# Antibody edits at a strand surface of a SipL SPOCS domain

The antibody Fv described here covered a surface built mainly from β-strands on its target, a SipL SPOCS domain-containing protein from Clostridium. That surface offered a patch of leucine and isoleucine side chains, exposed backbone groups and charged residues of both signs. All structures and binding effects were computed, and none was measured.

Target sequence: MKDYNIAVNGLTASEKVSRNLRNIPHSKIEQSNILRLSYMPYEVSKILSVNIGISIKTFKKTKLDKGCKVNIIGFRNIDINYLASDSDKEVHELKYKIPFSTELSYNYNDIKVKNVYVPVDKLQLKILDPKQLILETRVYVAPVVL

Starting antibody: VH: QVQLQESGPGLVKPSETLSLTCTVSGVSIINHGWHWVRQAPGKGLEWLGVIYNGEYIYYNTPFTSRLTISVDTSKNQFSLKLSSVTAADTAVYYCARFYFLKLDHWGQGTLVTVSS VL: EIVLTQSPDFQSVTPKEKVTITCRASQSVGNYLHWYQQKPDQSPKLLIKHATTLESGIPSRFSGSGSGTDFTLTINSLEAEDAATYYCQQTYSQPYTFGQGTKLEIK

Modelled complex:
Amino acid sequence: MKDYNIAVNGLTASEKVSRNLRNIPHSKIEQSNILRLSYMPYEVSKILSVNIGISIKTFKKTKLDKGCKVNIIGFRNIDINYLASDSDKEVHELKYKIPFSTELSYNYNDIKVKNVYVPVDKLQLKILDPKQLILETRVYVAPVVL
Amino acid sequence: QVQLQESGPGLVKPSETLSLTCTVSGVSIINHGWHWVRQAPGKGLEWLGVIYNGEYIYYNTPFTSRLTISVDTSKNQFSLKLSSVTAADTAVYYCARFYFLKLDHWGQGTLVTVSS
Amino acid sequence: EIVLTQSPDFQSVTPKEKVTITCRASQSVGNYLHWYQQKPDQSPKLLIKHATTLESGIPSRFSGSGSGTDFTLTINSLEAEDAATYYCQQTYSQPYTFGQGTKLEIK
């Protein structure tokens, strides 16, 4: 039985996300991902911490006959610290860069996208077996327009 | 909005293969785990198996030799095949989304009767 | 395999009464235990997630408690629409398992 407390960093409280997104068009992205260690020499005994960060690859506006679309491609950058099964004295690190994409439509075609706000308000990480983890996240994506 | 819908033949002859498809809308099938669960008439719920991210498959022990779960990502569908069926396989079959380690969306279910 | 045993199997209850259904796991499942409601001829619906958290849209008369091996679903002031079969499920380890169900009927 694997029972542990995991430190999770990089989240925005759901209440703050609700306030920041009030009256702002946004997408909600719910994802579950299997993270594999089968190419690593170690198995996972205990997860100590997980950090999530967001990087944006592109955001692009496309003009339509009426309105526009904004396409956003980015990554969830995941850093995990863990202890291996046969050695619990040394902390090991896993890094994953997991893509996301979404599209938003606007009724107006004169918007200008300045940047993209991408809060993460939920994250769960659990050992499925010694070489596989399940990562589950809830991410919002909101273009910041002028 | 996430929606799931089971489809397939409602009648299957003994010794043949039961085949069902779950069509998913509102989310990409590769983003989650997807379960098959069944319920014989008047009986409880029985977990059959799961497919994660279109790739990682786990079966309940009694079904490992007869059950195949597969995915068609281009149609956003996942499927169940249960070979060598008997009357004991008569049940309502449900598909469901697995997210944060619970089944938060279920299809309406489809009855499959195994009869000659 | 983790066996979940519900009690009682069946209960006939009067409206407005408090109803308690228990689920006992054969080994600890932490808080990875969930409760589902299944009304006649319908698919199951998630009521309580992670032992104690009410799913969005579920009436506050439903509550869950417990951790580890002993779990309880409580319905305060039963309503006629609560006549259903209730299942617990553990998702701590595969194979994932359900309890045998508890059928509630209205007197």

Residues are numbered sequentially along each chain. At the start, the first two heavy-chain loops lay along target Glu30 to Arg36, with the second also reaching target Leu128, Gln132 and Ile134. The third heavy-chain loop met the strands carrying target Lys126 and Glu136, and the light chain also touched Lys126. Each mutant was made from, and compared with, the current lead, meaning the best design up to that point.

## 1. Heavy-chain Y99A

Heavy-chain Y99A was predicted to weaken binding. Tyr99, in CDR-H3, had rested against target Glu30 and hydrogen-bonded to the backbone of target Thr137. The mutant could not be placed reliably on the target, but alanine has neither a ring nor a hydroxyl, so it probably gave up both interactions. The starting design remained the current lead.

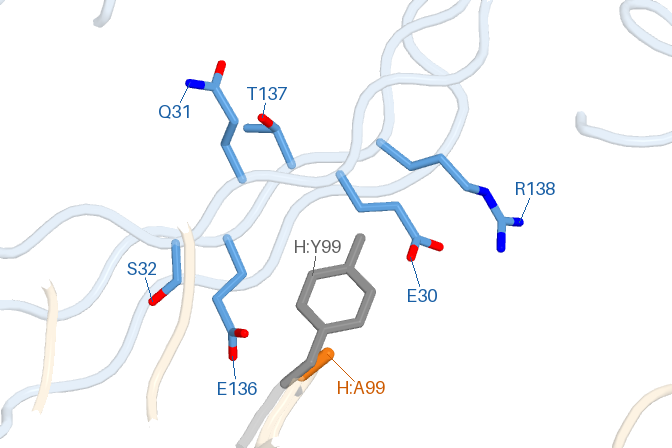
Heavy-chain Y99A near target Glu30, Glu136 and Thr137, with the old side chain in gray, the new one in orange and target residues in blue. These views use one predicted model apiece and draw its polar contacts as dashes; the text counts only contacts that most of the models share.

## 2. Heavy-chain N31H/F100K

Predicted affinity decreased with heavy-chain N31H/F100K. In CDR-H1, Asn31 had hydrogen-bonded to target Gln31 and, backbone to backbone, to Ser32. In CDR-H3, Phe100 had lain across target Lys122, Leu123, Gln124 and Glu136, with its backbone bonded to Glu136.

The modelled complex was uncertain. A lysine close to target Lys122 could be repelled, and histidine might not reproduce the asparagine's bonding geometry, but the two effects could not be separated. Neither edit was kept.

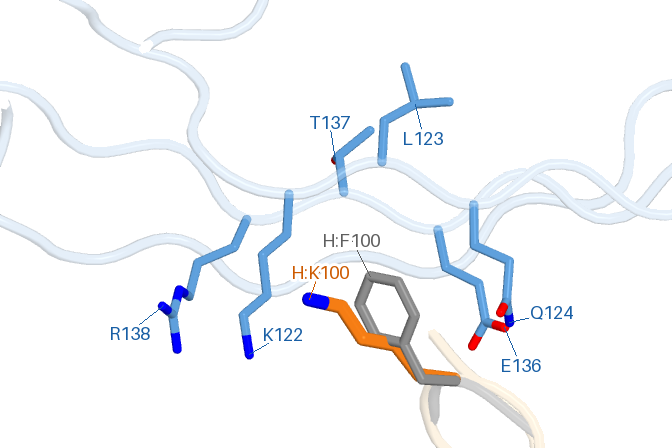
Heavy-chain F100K, overlaid on the earlier design's pose, beside target Lys122, Gln124 and Glu136.

## 3. Heavy-chain F100Y

Heavy-chain F100Y lowered predicted affinity. The edit added only a hydroxyl to the ring that had covered target Lys122 through Gln124 and Glu136, yet no dependable binding arrangement emerged. The ring's tip may have had too little room, or no partner for a polar group. Phe100 stayed.

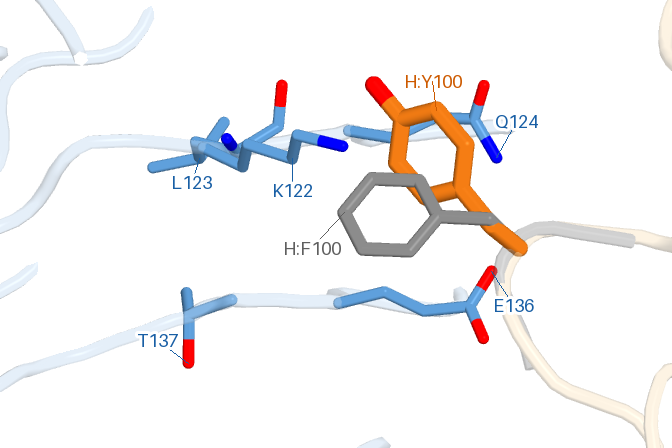
Heavy-chain F100Y, overlaid on the earlier design's pose, with target Lys122, Leu123, Gln124 and Glu136.

## 4. Heavy-chain L101K / light-chain Y96W

Together, heavy-chain L101K and light-chain Y96W were predicted to weaken binding. Heavy-chain Leu101 had leaned on target Lys126 while its backbone hydrogen-bonded to target Glu136. Light-chain Tyr96, in CDR-L3, had only grazed target Leu128.

The new contacts could not be assigned with confidence. Repulsion between the new lysine and target Lys126 was one plausible cause, and crowding by the larger tryptophan was another. Both edits were dropped.

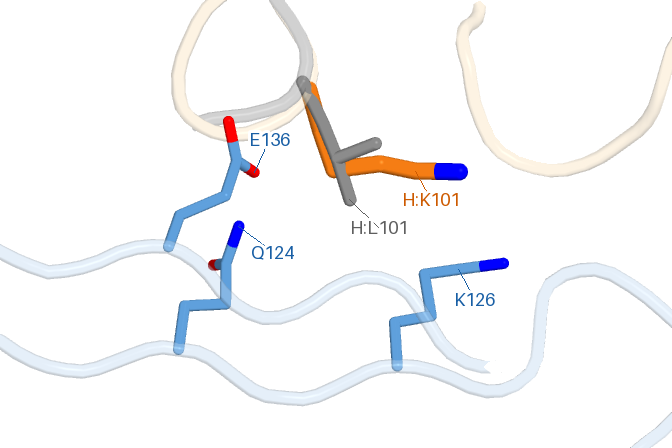
Heavy-chain L101K, superimposed on the earlier design's pose, near target Gln124, Lys126 and Glu136.

## 5. Heavy-chain L101M

Predicted affinity increased with heavy-chain L101M. Met101 preserved the contact with target Lys126 and the backbone hydrogen bond to Glu136, and it also reached target Ile134. Methionine is longer and more flexible than leucine, which probably let it follow the lysine's hydrocarbon stem toward nearby nonpolar surface without adding a charge. This mutant became the current lead.

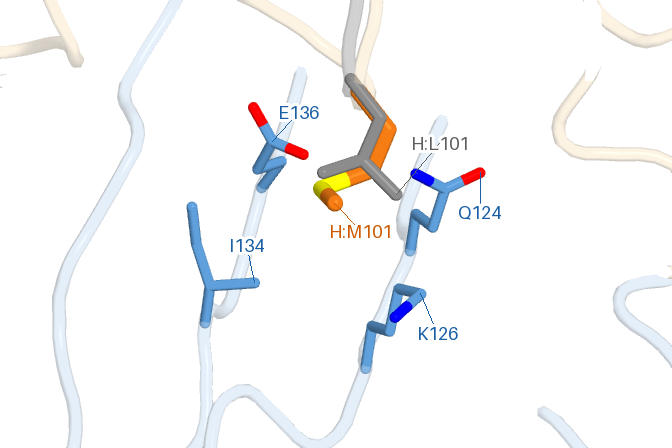
Heavy-chain L101M among target Gln124, Lys126, Ile134 and Glu136.

## 6. Heavy-chain Y99E

Heavy-chain Y99E caused a large decrease in predicted affinity. It removed the tyrosine that linked target Glu30 and the Thr137 backbone, and the mutant's position on the target was left unresolved. A carboxylate here would sit near target Glu30 and Glu136, so charge repulsion may have compounded the loss of the ring. The edit was discarded.

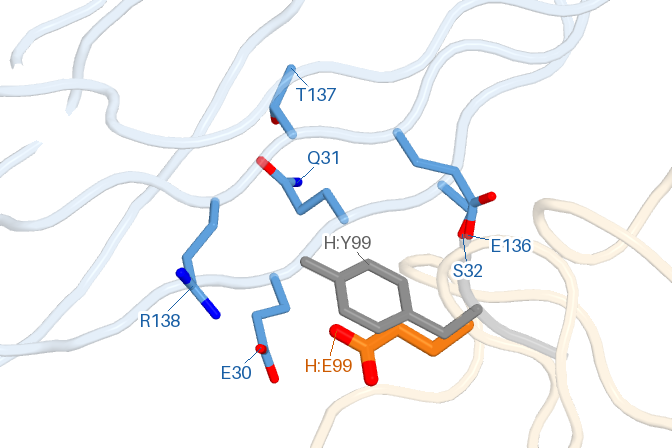
Heavy-chain Y99E near target Glu30, Glu136 and Thr137.

## 7. Heavy-chain Y52F/Y56F

Heavy-chain Y52F/Y56F was predicted to strengthen binding greatly. Both CDR-H2 rings lost their hydroxyls. Phe52 sat against target Ile34, Leu128 and Ile134, as the tyrosine had. Phe56 maintained contact with target Ile34 and Arg36 and, relative to the current lead, added Gln132. Nearby, heavy-chain Glu55 formed a salt bridge with target Arg36.

Burying a hydroxyl without a hydrogen-bond partner is costly, so phenylalanine may have better suited the nonpolar patch beneath position 52. This mutant alone could not show which edit mattered more. Both were carried forward, along with Met101.

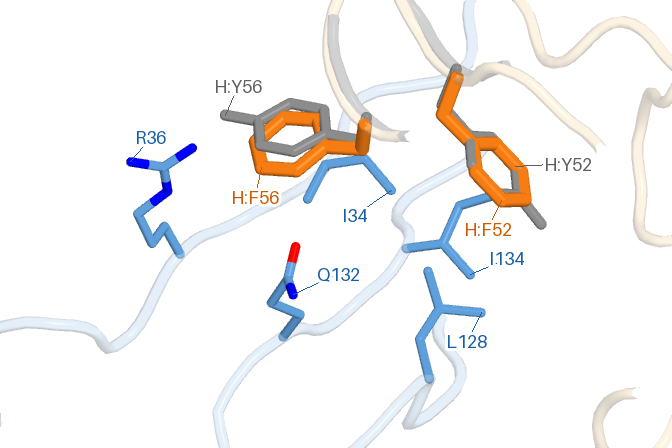
Heavy-chain Y52F/Y56F with target Ile34, Arg36, Leu128, Gln132 and Ile134.

## 8. Heavy-chain Y99E

Applied to the current lead, heavy-chain Y99E again sharply reduced predicted affinity. Tyr99 had still been touching target Glu30 and bonding to the Thr137 backbone, and the glutamate mutant again gave no trustworthy complex. The CDR-H2 edits apparently did not offset a negative charge beside this acidic part of the target. Tyr99 was retained.

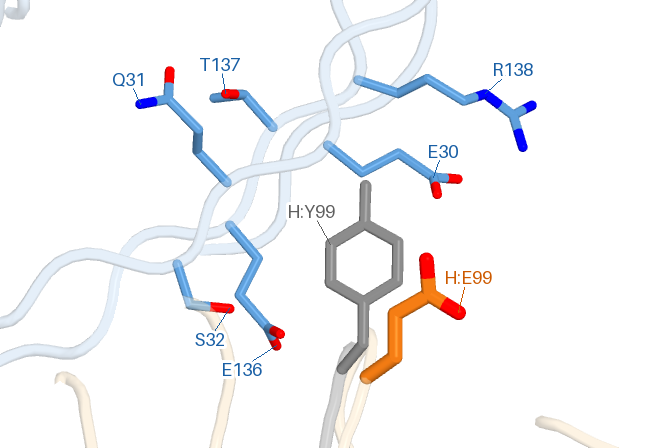
Heavy-chain Y99E beside target Glu30, Ser32, Glu136 and Thr137.

## 9. Heavy-chain N53Y

Predicted affinity fell steeply with heavy-chain N53Y. Asn53, in CDR-H2, had hydrogen-bonded to the target backbone at Ser32 and Ile34. Backbone groups in a strand have little freedom to move, so their partner needs the proper length and orientation. The much larger tyrosine probably could not stand in for the compact amide, although the model was too uncertain to show this. The current lead was unchanged.

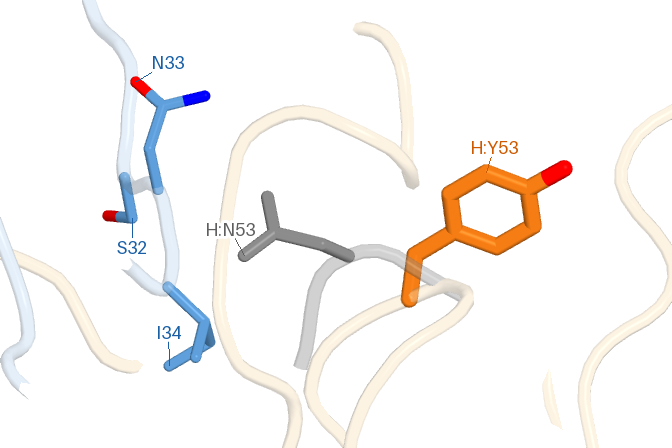
Heavy-chain N53Y alongside target Ser32, Asn33 and Ile34.

## 10. Heavy-chain F98T

Heavy-chain F98T produced a large increase in predicted affinity. Phe98, in CDR-H3, had only brushed target Ser32 and Glu136, and Thr98 made just a marginal contact with Glu136.

More changed in the neighboring loops. Heavy-chain Asn31 exchanged its backbone-to-backbone bond with target Ser32 for side-chain hydrogen bonds to the backbone of Glu30 and Ser32. Heavy-chain His32 let go of target Glu30, and heavy-chain Asn53 settled against target Ile34. Removing a bulky ring may have allowed the loops to seat differently, but the contacts did not clearly explain so large a gain. This mutant became the current lead.

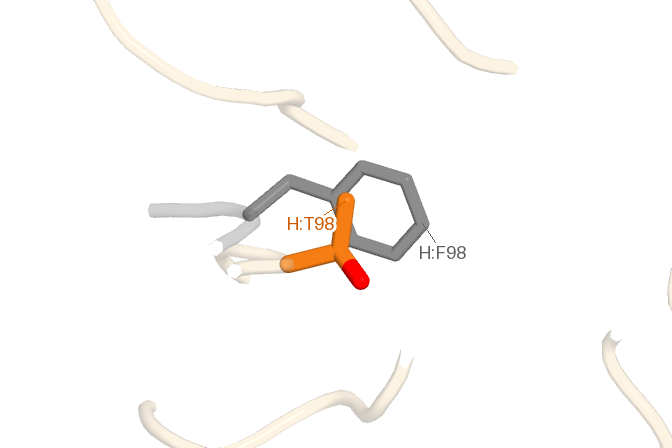
Heavy-chain F98T, with no target residue close enough to be drawn.

## 11. Heavy-chain Y99V

Heavy-chain Y99V was predicted to weaken binding. Val99 still touched target Glu30, but lacked the tyrosine's hydrogen bond to the Thr137 backbone and the contact it had by then with Glu136.

Elsewhere, heavy-chain His32, Asn53 and Phe100 gained contacts with target Glu30, Ser32 and Arg138, respectively. Light-chain Lys49 was no longer near the like charge of target Lys122, while light-chain Tyr92 lost touch with target Tyr4. These shifts apparently could not make up for tyrosine's reach and hydroxyl, and the edit was not kept.

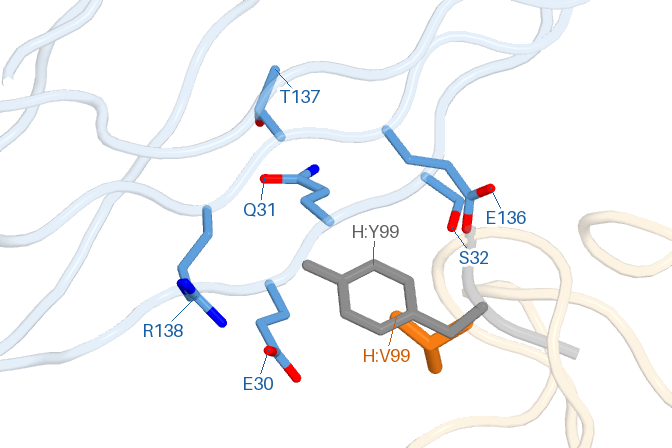
Heavy-chain Y99V near target Glu30, Glu136, Thr137 and Arg138.

## 12. Heavy-chain Y58R / light-chain Y92V

Combining heavy-chain Y58R with light-chain Y92V decreased predicted affinity. In the current lead, heavy-chain Tyr58 of CDR-H2 lay against target Leu128 and Asp129 and hydrogen-bonded to Asp129. Arg58 replaced these contacts with a salt bridge to Asp129. Light-chain Val92, in CDR-L3, kept the backbone bond to target Lys126 but no longer reached Tyr4.

Light-chain Gln94 also lost its hydrogen bond to the target Leu128 backbone, although heavy-chain His32, Glu55 and Phe56 gained contacts with target Glu30, Ile34 and Leu128, respectively. The new salt bridge seemingly did not repay the lost aromatic packing. The cost could not be assigned to either edit, and both were dropped.

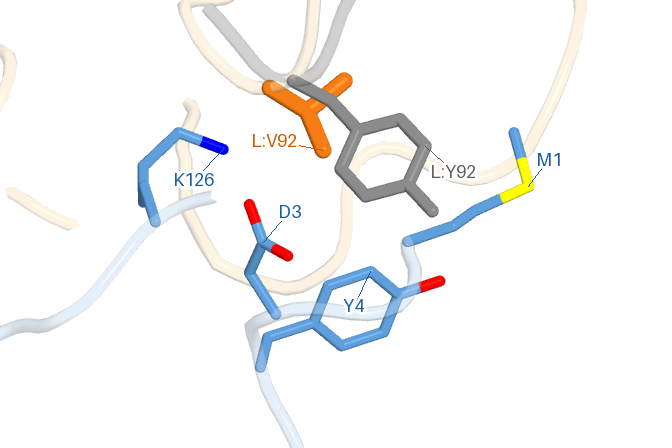
Light-chain Y92V with target Met1, Asp3, Tyr4 and Lys126.

## 13. Heavy-chain Y58T

Heavy-chain Y58T was predicted to weaken binding severely. Where tyrosine had engaged target Leu128 and Asp129, Thr58 made no lasting contact. Heavy-chain Phe56 picked up target Leu128, but light-chain His50 and Gln94 lost their hydrogen bonds to target Gln124 and the Leu128 backbone, and light-chain Tyr92 left target Tyr4. This suggested that Tyr58 also helped hold the light chain against the target. The current lead stood.

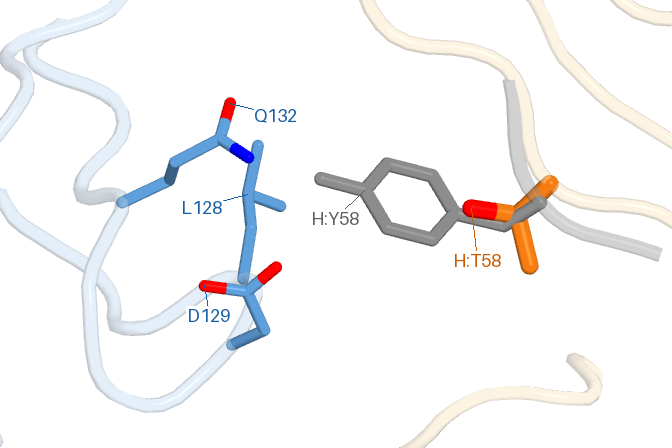
Heavy-chain Y58T near target Leu128, Asp129 and Gln132.

## 14. Heavy-chain Y58F / light-chain T91H

A large drop in predicted affinity followed heavy-chain Y58F with light-chain T91H. Phenylalanine lacks the hydroxyl through which heavy-chain Tyr58 had bonded to target Asp129. Light-chain Thr91, in CDR-L3, had scarcely met target Lys126, and a larger histidine might have crowded its surroundings. With two edits and no reliable model of the complex, the cause remained open. Neither was carried forward.

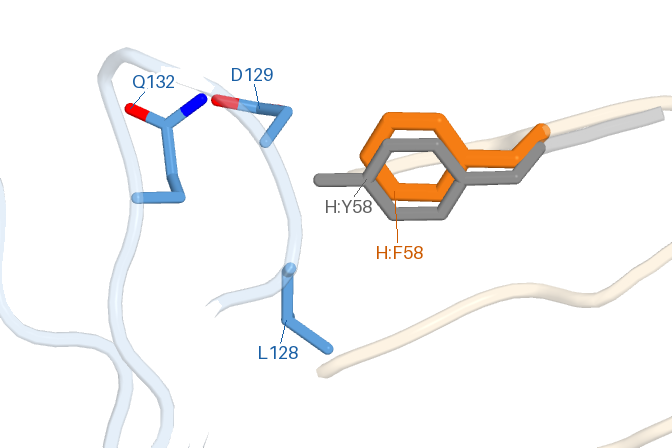
Heavy-chain Y58F, overlaid on the earlier design's pose, near target Leu128, Asp129 and Gln132.

## 15. Heavy-chain F56Y

Heavy-chain F56Y left predicted affinity essentially unchanged. The restored tyrosine still touched target Ile34 and Gln132, and it hydrogen-bonded to Arg36 where phenylalanine had rested against it. Heavy-chain His32 also regained contact with target Glu30.

Position 56 thus accepted either ring. That pointed to Y52F as the likelier source of the gain in mutant 7, though this comparison was made with Thr98 present. The current lead kept Phe56.

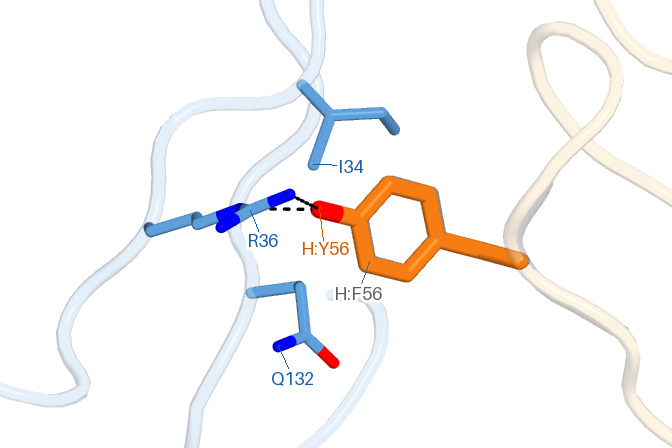
Heavy-chain F56Y beside target Ile34, Arg36 and Gln132.

## The final design

The best design was mutant 10, carrying heavy-chain Y52F/Y56F/F98T/L101M and an unchanged light chain. Its predicted affinity was far higher than that of the starting antibody, and its interface was modelled with confidence.

Final antibody: VH: QVQLQESGPGLVKPSETLSLTCTVSGVSIINHGWHWVRQAPGKGLEWLGVIFNGEFIYYNTPFTSRLTISVDTSKNQFSLKLSSVTAADTAVYYCARTYFMKLDHWGQGTLVTVSS VL: EIVLTQSPDFQSVTPKEKVTITCRASQSVGNYLHWYQQKPDQSPKLLIKHATTLESGIPSRFSGSGSGTDFTLTINSLEAEDAATYYCQQTYSQPYTFGQGTKLEIK

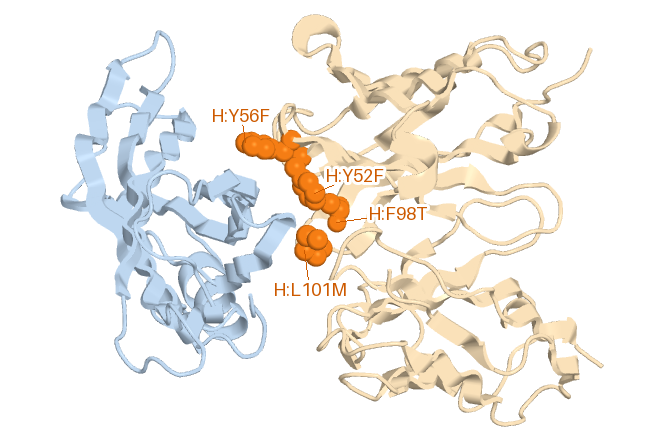
The whole final complex, with the target in pale blue, the antibody in pale orange and side chains that differ from the start as orange spheres.

## What this target wants from a binder

The predictions favored nonpolar side chains over the target's hydrocarbon surfaces: heavy-chain Phe52 on target Leu128 and Ile134, heavy-chain Phe100 across target Lys122 to Gln124 and Glu136, and a flexible heavy-chain Met101 along target Lys126. Either phenylalanine or tyrosine served at heavy-chain position 56.

Tyrosine was preferred at heavy-chain positions 58 and 99, where each ring had a surface to rest on and each hydroxyl had a partner, target Asp129 and the Thr137 backbone, respectively. Along the exposed target backbone from Glu30 to Ile34, the best design kept compact amides at heavy-chain Asn31 and Asn53, though only Asn53 was tested alone. At heavy-chain position 98, which hardly met the target, threonine was strongly favored over phenylalanine.

The predictions argued against short side chains at heavy-chain positions 58 and 99, a negative charge at 99, a bulky ring at 53 and an added hydroxyl at 100. Lysine at heavy-chain position 100 or 101, beside the target's own lysines, also looked unfavorable, although each was tried only alongside another edit.